# Side-chain replacements in a minibinder against a bacterial DUF2241 protein

The surface covered by the binder was largely helical. Leucine, valine and alanine side chains formed a nonpolar patch on the target, a bacterial DUF2241 domain-containing protein, with acidic residues at its edges. The binder, a 63-residue miniprotein, laid two helices across this patch.

Target sequence: MPGETDLARMLATLDVVQRPGRFAFVTGEWPTLAADAAATIHEDEGPTYVVTTEQADAAGAPVDFEAAWLTLTVHSALEAVGLTAAFSAVLGEAGIPCNVLAGYHHDHLLVPADRADEAVSVLRSLAG

Starting binder sequence: GLNPSPSAYAVLAFLIELYKSYYKEGRVEEFLKIFERTLKIFKKPDSVEFMKEEIEKLMKEYQ

Computed backbone of the complex, before any changes:
């Protein structure tokens, strides 16, 4: 399992990549979303789907929060967690809410779509 | 005493590990640039002072 435990090297190679489009968190029975969601979380109340706003609109699912999807280019390290926690804390200090999605390969930060450029700038200020 | 934001504690923990990594590679000057940029994000003076004091203490320990 690839993991980078040398923080200086991780920061030197770190970039923030914004996935195209705007994203929404939706819940409920949406058959067309279940197959193509970018992320799914199964909760006791029902599934949460993270989908593009275009996908949500096409399915008729309500969108009340639009997010930009930011991916940290370094590989996730399950036992050496500290980078994503620090990045989310810095966004919090800047007043930018974020939702963290921990992937097998990368961590992802979903931030308000209208704060995306600011969020990227803040995160890149931590990169070496 | 100082009253830093909760974010300052989390970021400080990261900065401590980052310093150790840069120190091992002999690249402390690069760490200091990151440290300065990071401090500029924090608006509360107590948060900035807290992190400065702790990092300066750490750097003395590594001399």
């Amino acid at each position: 399992m690839p993991g980078e435990t040398d923080l200086a090297r991780m920061l030197a190679t770190l970039d923030v990549v914004q996935r195209p489009g705007r994203f929404a968190f939706v819940t409920g029975e949406w058959p067309t979303l279940a197959a193509d969601a970018a992320a799914t979380i199964h909760e006791d109340e029902g599934p949460t789907y993270v989908v593009t706003t275009e996908q949500a609109d096409a399915a008729g699912a309500p969108v009340d929060f639009e997010a930009a999807w930011l991916t940290l280019t370094v590989h996730s390290a399950l036992e050496a967690v500290g980078l994503t926690a620090a990045f989310s804390a810095v966004l919090g200090e800047a007043g930018i809410p974020c939702n963290v999605l921990a992937g097998y390969h990368h961590d992802h930060l979903l931030v308000p779509a209208d704060r995306a450029d600011e969020a990227v700038s803040v995160l890149r200020s931590l990169a070496g | 005493g100082l009253n830093p934001s909760p974010s300052a504690y989390a970021v400080l923990a990261f900065l401590i590990e980052l310093y150790k990594s840069y120190y091992k590679e002999g690249r402390v000057e690069e760490f200091l640039k990151i440290f300065e940029r990071t401090l500029k994000i924090f608006k509360k003076p107590d948060s900035v002072e807290f992190m400065k004091e702790e990092i300066e203490k750490l750097m003395k320990e590594y001399q």

Every structure and outcome described here came from computation, and no binding was measured. Each candidate was made from the best design so far and compared with it. All replacements were in the binder.

## Ser5Gln and Ser21Asn

The first candidate combined Ser5Gln with Ser21Asn and underperformed the starting design in silico. Ser5, in a loop, had hydrogen bonded to target Glu93, which glutamine only grazed. In helix 1, Asn21 kept serine's bond to the target's Ala8 backbone and touched its Leu7, but lost the bond to its Asp6. Binder Ser7 gained a bond to Glu93, while several nonpolar contacts along helix 1 disappeared. The longer amides may have fitted less well, though neither could be blamed individually. Both serines were retained.

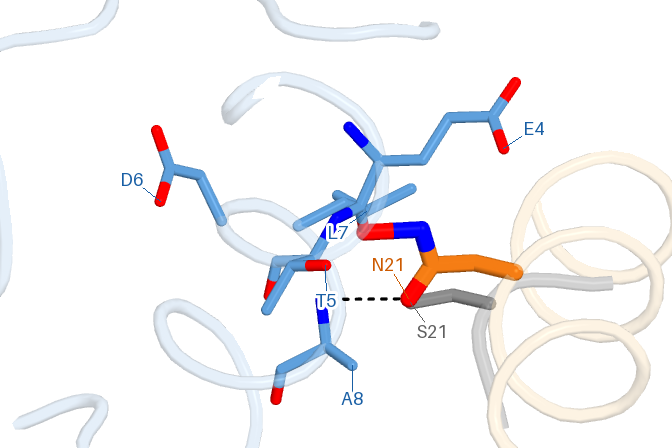
Ser21Asn is shown near target Asp6, Leu7 and Ala8, with the old side chain in gray, the new one in orange and target residues in blue. These views use one predicted model apiece and draw its polar contacts as dashes; the discussion ignores those that don't recur across predictions.

## Tyr22Phe

With Tyr22Phe in helix 1, the candidate outperformed the starting design in silico. Both rings rested against target Ala8, so the replacement removed a hydroxyl without changing partners. A purely nonpolar ring may have suited alanine's methyl group better. Nearby contacts also shifted, with binder Phe14 leaving target Leu7 and meeting Val81. This became the best design so far.

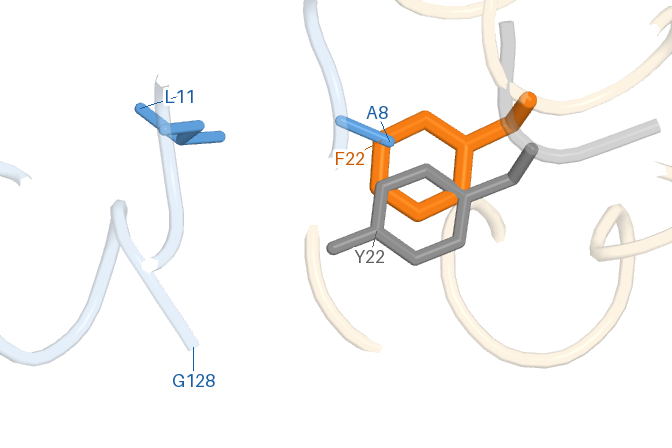
Tyr22Phe is shown with target Ala8, Leu11 and Gly128.

## Ser7Asn

Ser7Asn, early in helix 1, outperformed the best design so far in silico. Serine had lain against target Ala89 and Glu93. Asparagine stayed against Ala89 and formed a hydrogen bond to Glu93, plausibly because its longer side chain placed a donor within easier reach of the carboxylate. Asn7 was carried forward.

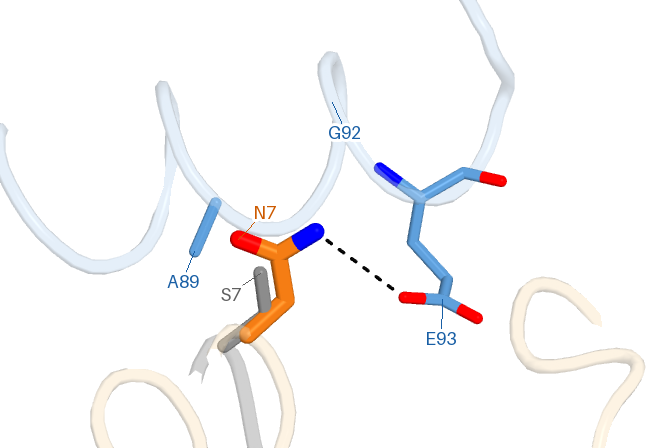
Ser7Asn is shown with target Ala89, Gly92 and Glu93.

## Phe42Val

The Phe42Val candidate performed about as well in silico as the best design so far. In the loop after helix 2, valine touched target Glu93 just as phenylalanine had, suggesting that a ring was not essential. Elsewhere, gains and losses may have balanced: binder Asn7 lost its hydrogen bond to Glu93, for example, while the binder's Ala8 backbone gained one. Phe42 was retained.

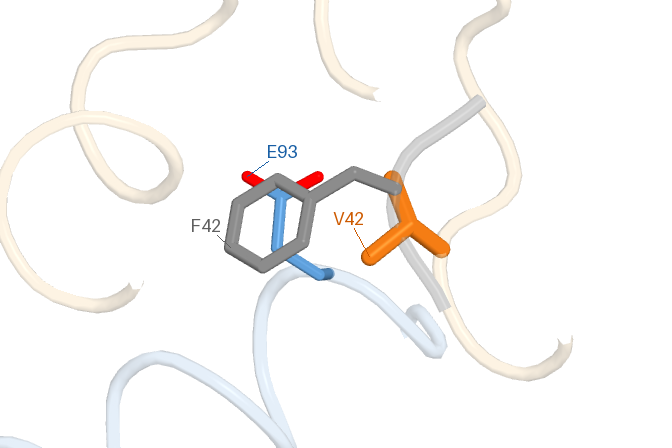
Phe42Val is shown beside target Glu93.

## Ser21Pro

Replacing Ser21 with proline gave a candidate that underperformed by a wide margin in silico. Serine had hydrogen bonded to the backbone of target Glu4 and Leu7, whereas proline made no lasting contact. Proline lacks both a hydroxyl and a backbone amide hydrogen, so it probably sacrificed these bonds and disturbed helix 1 as well. Ser21 stayed.

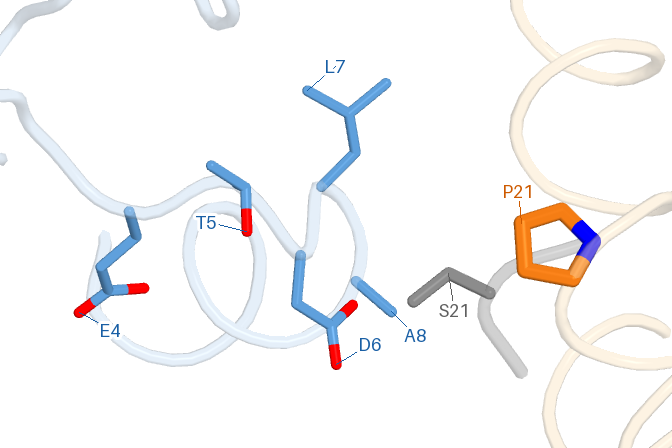
Ser21Pro is shown with the target stretch from Glu4 to Ala8.

## Leu18Phe

Leu18Phe greatly underperformed the best design so far in silico. Either side chain reached from helix 1 to target Leu11, and the contacts did not explain the decline. The larger, rigid ring may have fitted poorly in a space suited to leucine. The replacement was discarded.

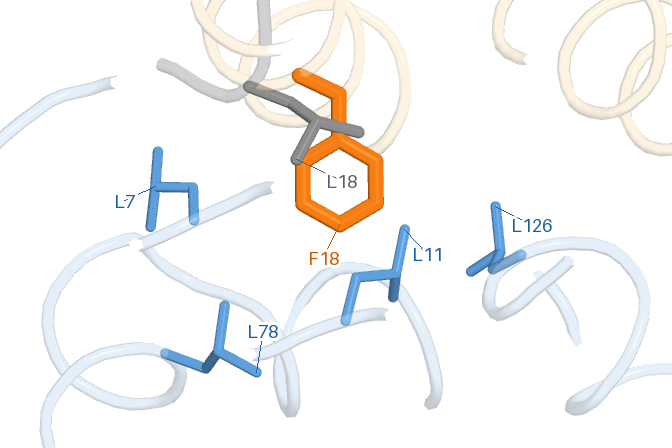
Leu18Phe is shown among target Leu7, Leu11, Leu78 and Leu126.

## Phe42Lys

The candidate bearing Phe42Lys underperformed severely in silico. Phenylalanine had rested against target Glu93, and lysine might have been expected to form a salt bridge there, but no reliable binding arrangement was predicted. Since valine had been tolerated, this loop position appeared to need nonpolar character more than a complementary charge. Phe42 remained.

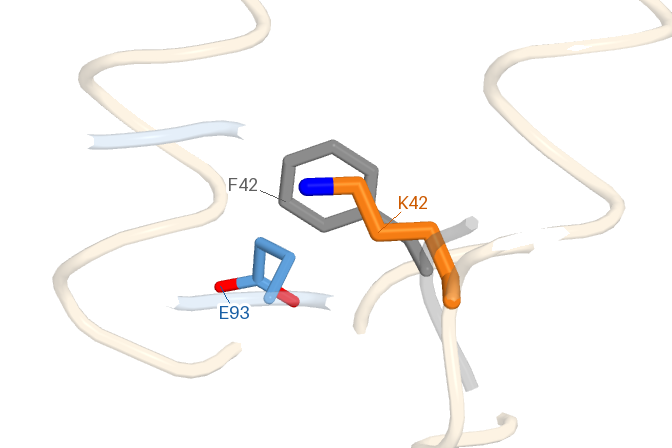
Phe42Lys is shown next to target Glu93.

## Glu25Lys

In silico, Glu25Lys was roughly level with the best design so far. The helix 1 glutamate had only brushed target Thr5. Lysine met target Asp6, and binder Phe14 gained contact with target Leu78. Pairing opposite charges brought no evident benefit, perhaps because water weakens such attractions at the rim of an interface. Glu25 was kept.

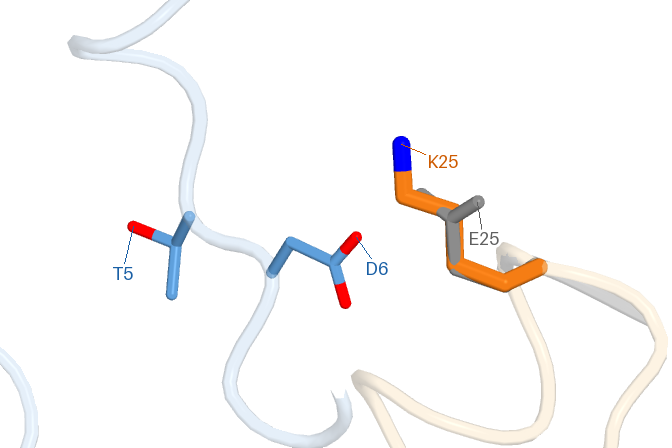
Glu25Lys is shown with target Thr5 and Asp6.

## Asn7Ala

Asn7Ala led the candidate to underperform in silico. Alanine touched target Ala89 and Glu93, but its methyl group could not reproduce asparagine's hydrogen bond to Glu93. Together with the serine result, this suggested that a donor of suitable length was useful here. Asn7 was retained.

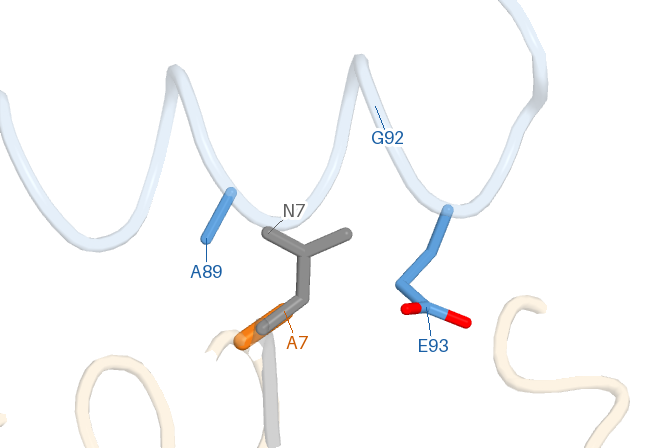
Asn7Ala is shown with target Ala89, Gly92 and Glu93.

## Phe14Tyr and Arg37Ile

Together, Phe14Tyr and Arg37Ile outperformed the best design so far in silico. In helix 1, Phe14 had contacted target Val81, Leu83 and Ala86; tyrosine kept these partners and extended to Gly82 and Phe87. In helix 2, isoleucine remained against target Ser125 but gave up arginine's hydrogen bond to its backbone. Binder Val11 also came against target Ala86.

Broader coverage by the ring could have helped, as could exchanging a flexible, charged side chain for a compact, nonpolar one. The contributions could not be separated, and both replacements were carried forward.

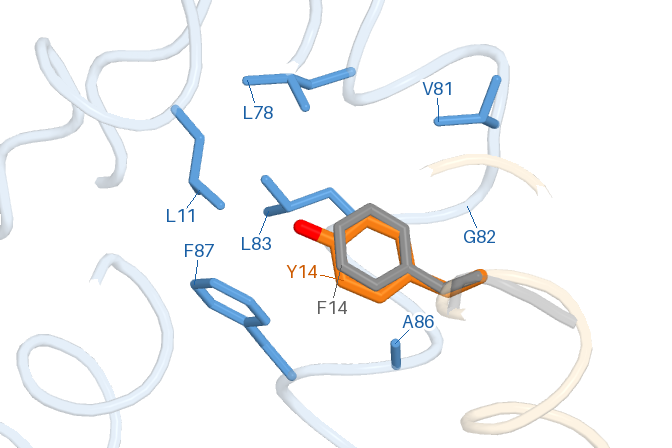
Phe14Tyr is shown with target Val81, Gly82, Leu83, Ala86 and Phe87.

## Phe22Glu and Glu25Lys

A candidate pairing Phe22Glu with Glu25Lys underperformed heavily in silico. Phe22 had covered target Ala8, and Glu25 had lain close to the like charge of target Asp6. After the replacements, the binder could not be placed with confidence. Glu25Lys alone had been neutral in an earlier design, so the likelier cause was Glu22, which substituted a carboxylate for a nonpolar contact. Neither replacement was kept.

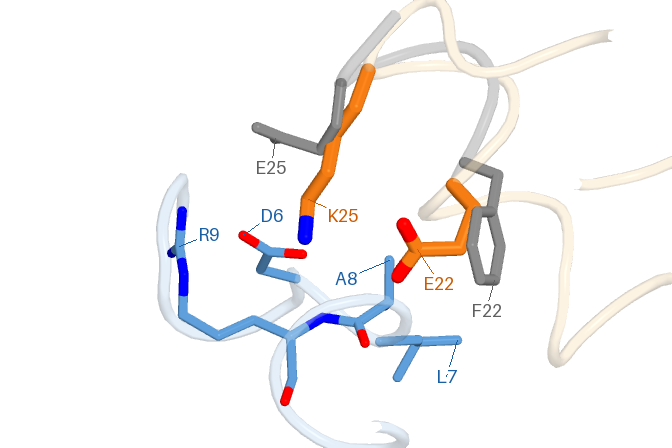
Phe22Glu and Glu25Lys are shown near target Asp6 and Ala8, with the candidate laid onto the earlier design's pose.

## Tyr14Leu and Ile34Phe

Tyr14Leu with Ile34Phe also underperformed greatly in silico. Leu14 reached target Leu7 and kept Leu83, Ala86 and Phe87, but lost Val81 and Gly82. In helix 2, Phe34 exchanged isoleucine's contact with target Gly128 for Leu11 and Leu126. Binder Ser21 lost its hydrogen bond to the target's Leu7 backbone. The new nonpolar contacts may have come at the expense of overall fit, though either replacement could have been responsible. Both were discarded.

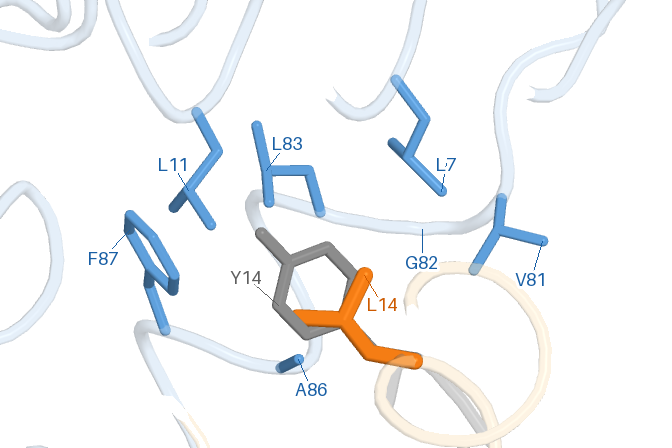
Tyr14Leu is shown with target Leu7, Val81, Gly82, Leu83, Ala86 and Phe87.

## Tyr14Leu and Glu17Asp

When Tyr14Leu was combined with Glu17Asp, the candidate underperformed the best design so far by a large margin in silico. Leucine again reached target Leu7, but lost tyrosine's contacts with Val81, Gly82 and Phe87. Glu17, a helical turn away, had also leaned on Val81, whereas the shorter aspartate merely skimmed Leu7. Binder Ser21 lost its hold on Leu7 too. Shortening both side chains probably left the Val81 region poorly covered, and neither change was adopted.

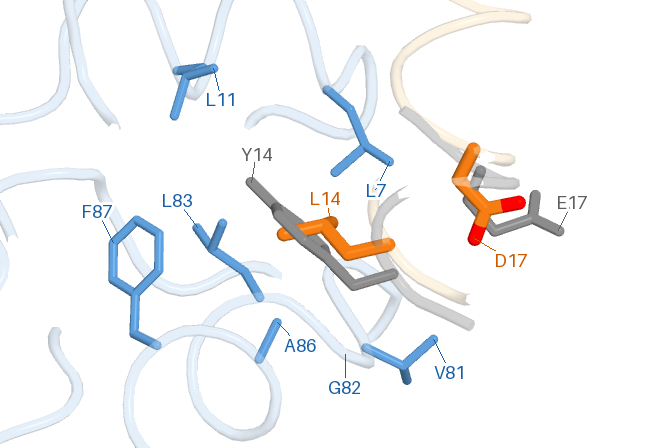
Tyr14Leu and Glu17Asp are shown with target Leu7, Val81, Leu83, Ala86 and Phe87.

## Thr38Ile

The Thr38Ile candidate outperformed the best design so far in silico. From helix 2, threonine had made only glancing contact with target Val90 and Leu126, while isoleucine settled against Leu126. Both side chains branch at the beta carbon, but isoleucine has an ethyl group in place of the hydroxyl. That extra nonpolar reach probably suited the target leucine. Ile38 was carried forward.

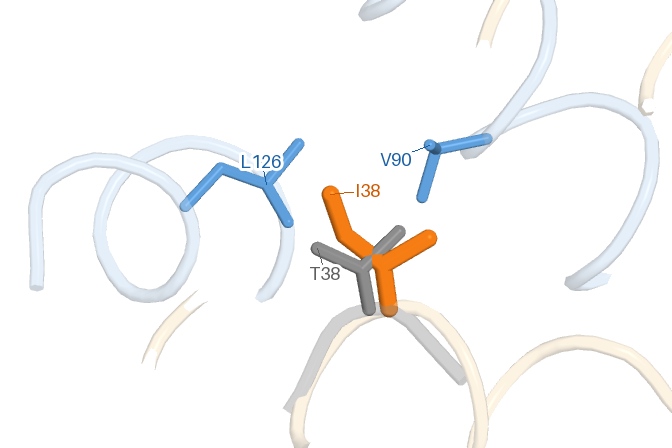
Thr38Ile is shown with target Val90 and Leu126.

## Tyr14Val

On its own, Tyr14Val underperformed sharply in silico. Valine touched only target Gly82 and Ala86, giving up Val81, Leu83 and Phe87. Binder Leu18 gained contact with target Leu7, but this evidently did not compensate. The result suggested that position 14 needed a large side chain to span the patch, in keeping with both leucine candidates. Tyr14 stayed.

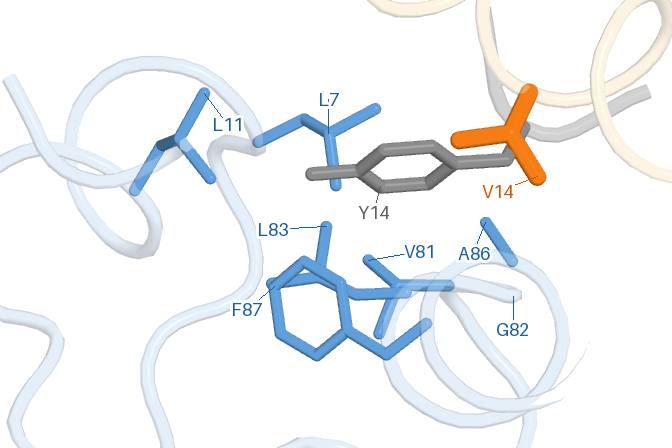
Tyr14Val is shown with target Val81, Gly82, Leu83, Ala86 and Phe87.

## Asn7Phe and Phe22Lys

The combination of Asn7Phe and Phe22Lys greatly underperformed in silico. Asn7 had hydrogen bonded to target Glu93 and Phe22 had covered target Ala8, but the new candidate yielded no dependable model of the complex. One replacement removed a donor beside a carboxylate, and the other put a charge at a nonpolar contact. Either could have been damaging, and both were dropped.

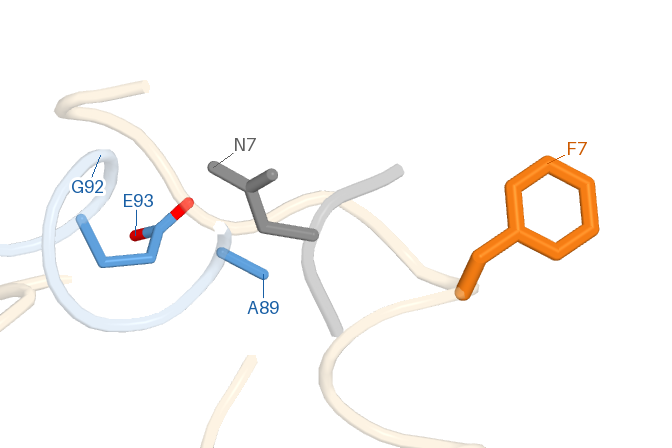
Asn7Phe is shown near target Ala89, Gly92 and Glu93, with the candidate laid onto the earlier design's pose.

## Ala13Pro and Tyr14Phe

Ala13Pro together with Tyr14Phe underperformed the best design so far in silico. Neither alanine nor proline at position 13 made persistent contact with the target. Phe14 kept tyrosine's partners except for target Gly82. Proline may have strained helix 1, so the decline could not be assigned to the missing hydroxyl. Neither replacement was kept.

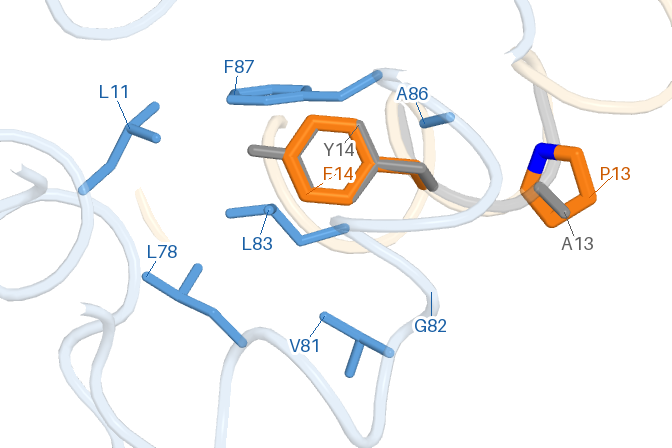
Tyr14Phe and Ala13Pro are shown with target Val81, Gly82, Leu83, Ala86 and Phe87.

## The final design

The best design overall carried Ser7Asn, Phe14Tyr, Tyr22Phe, Arg37Ile and Thr38Ile. It far outperformed the starting design in silico, and its interface was predicted with confidence.

Final binder sequence: GLNPSPNAYAVLAYLIELYKSFYKEGRVEEFLKIFEIILKIFKKPDSVEFMKEEIEKLMKEYQ

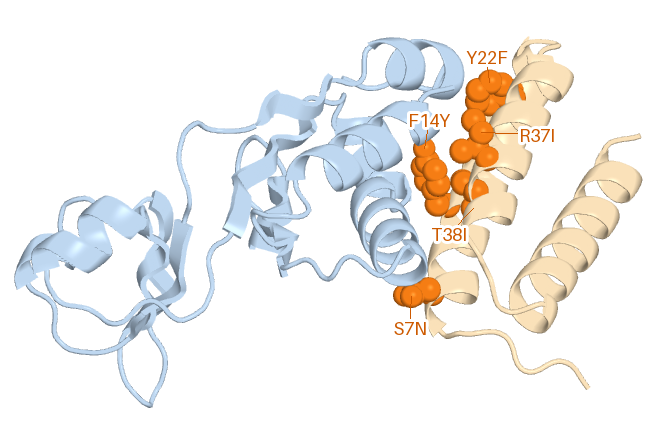
The final complex is shown with the target in pale blue, the binder in pale orange and side chains that differ from the start as orange spheres.

## What this target wants from a binder

The predictions favored a nonpolar center with well-placed hydrogen bonds at its edges. On helix 1, they favored a large aromatic side chain at position 14, tyrosine in the best design, spanning the target from Val81 to Phe87. Leucine was preferred at 18, against target Leu11, and phenylalanine at 22, over target Ala8. On helix 2, isoleucine at 38 suited target Leu126. Isoleucine at 37 lay against target Ser125, though its own contribution was never isolated. In the following loop, position 42 accepted phenylalanine or valine.

At the edges, the predictions favored asparagine at 7, bonding to target Glu93, and serine at 21, bonding to the target backbone around Leu7. They disfavored a small side chain at 14, phenylalanine at 18, proline at 21, lysine at 42 and, less certainly, charge at 22 or proline at 13. Placing lysine near the target's acidic residues brought no predicted gain.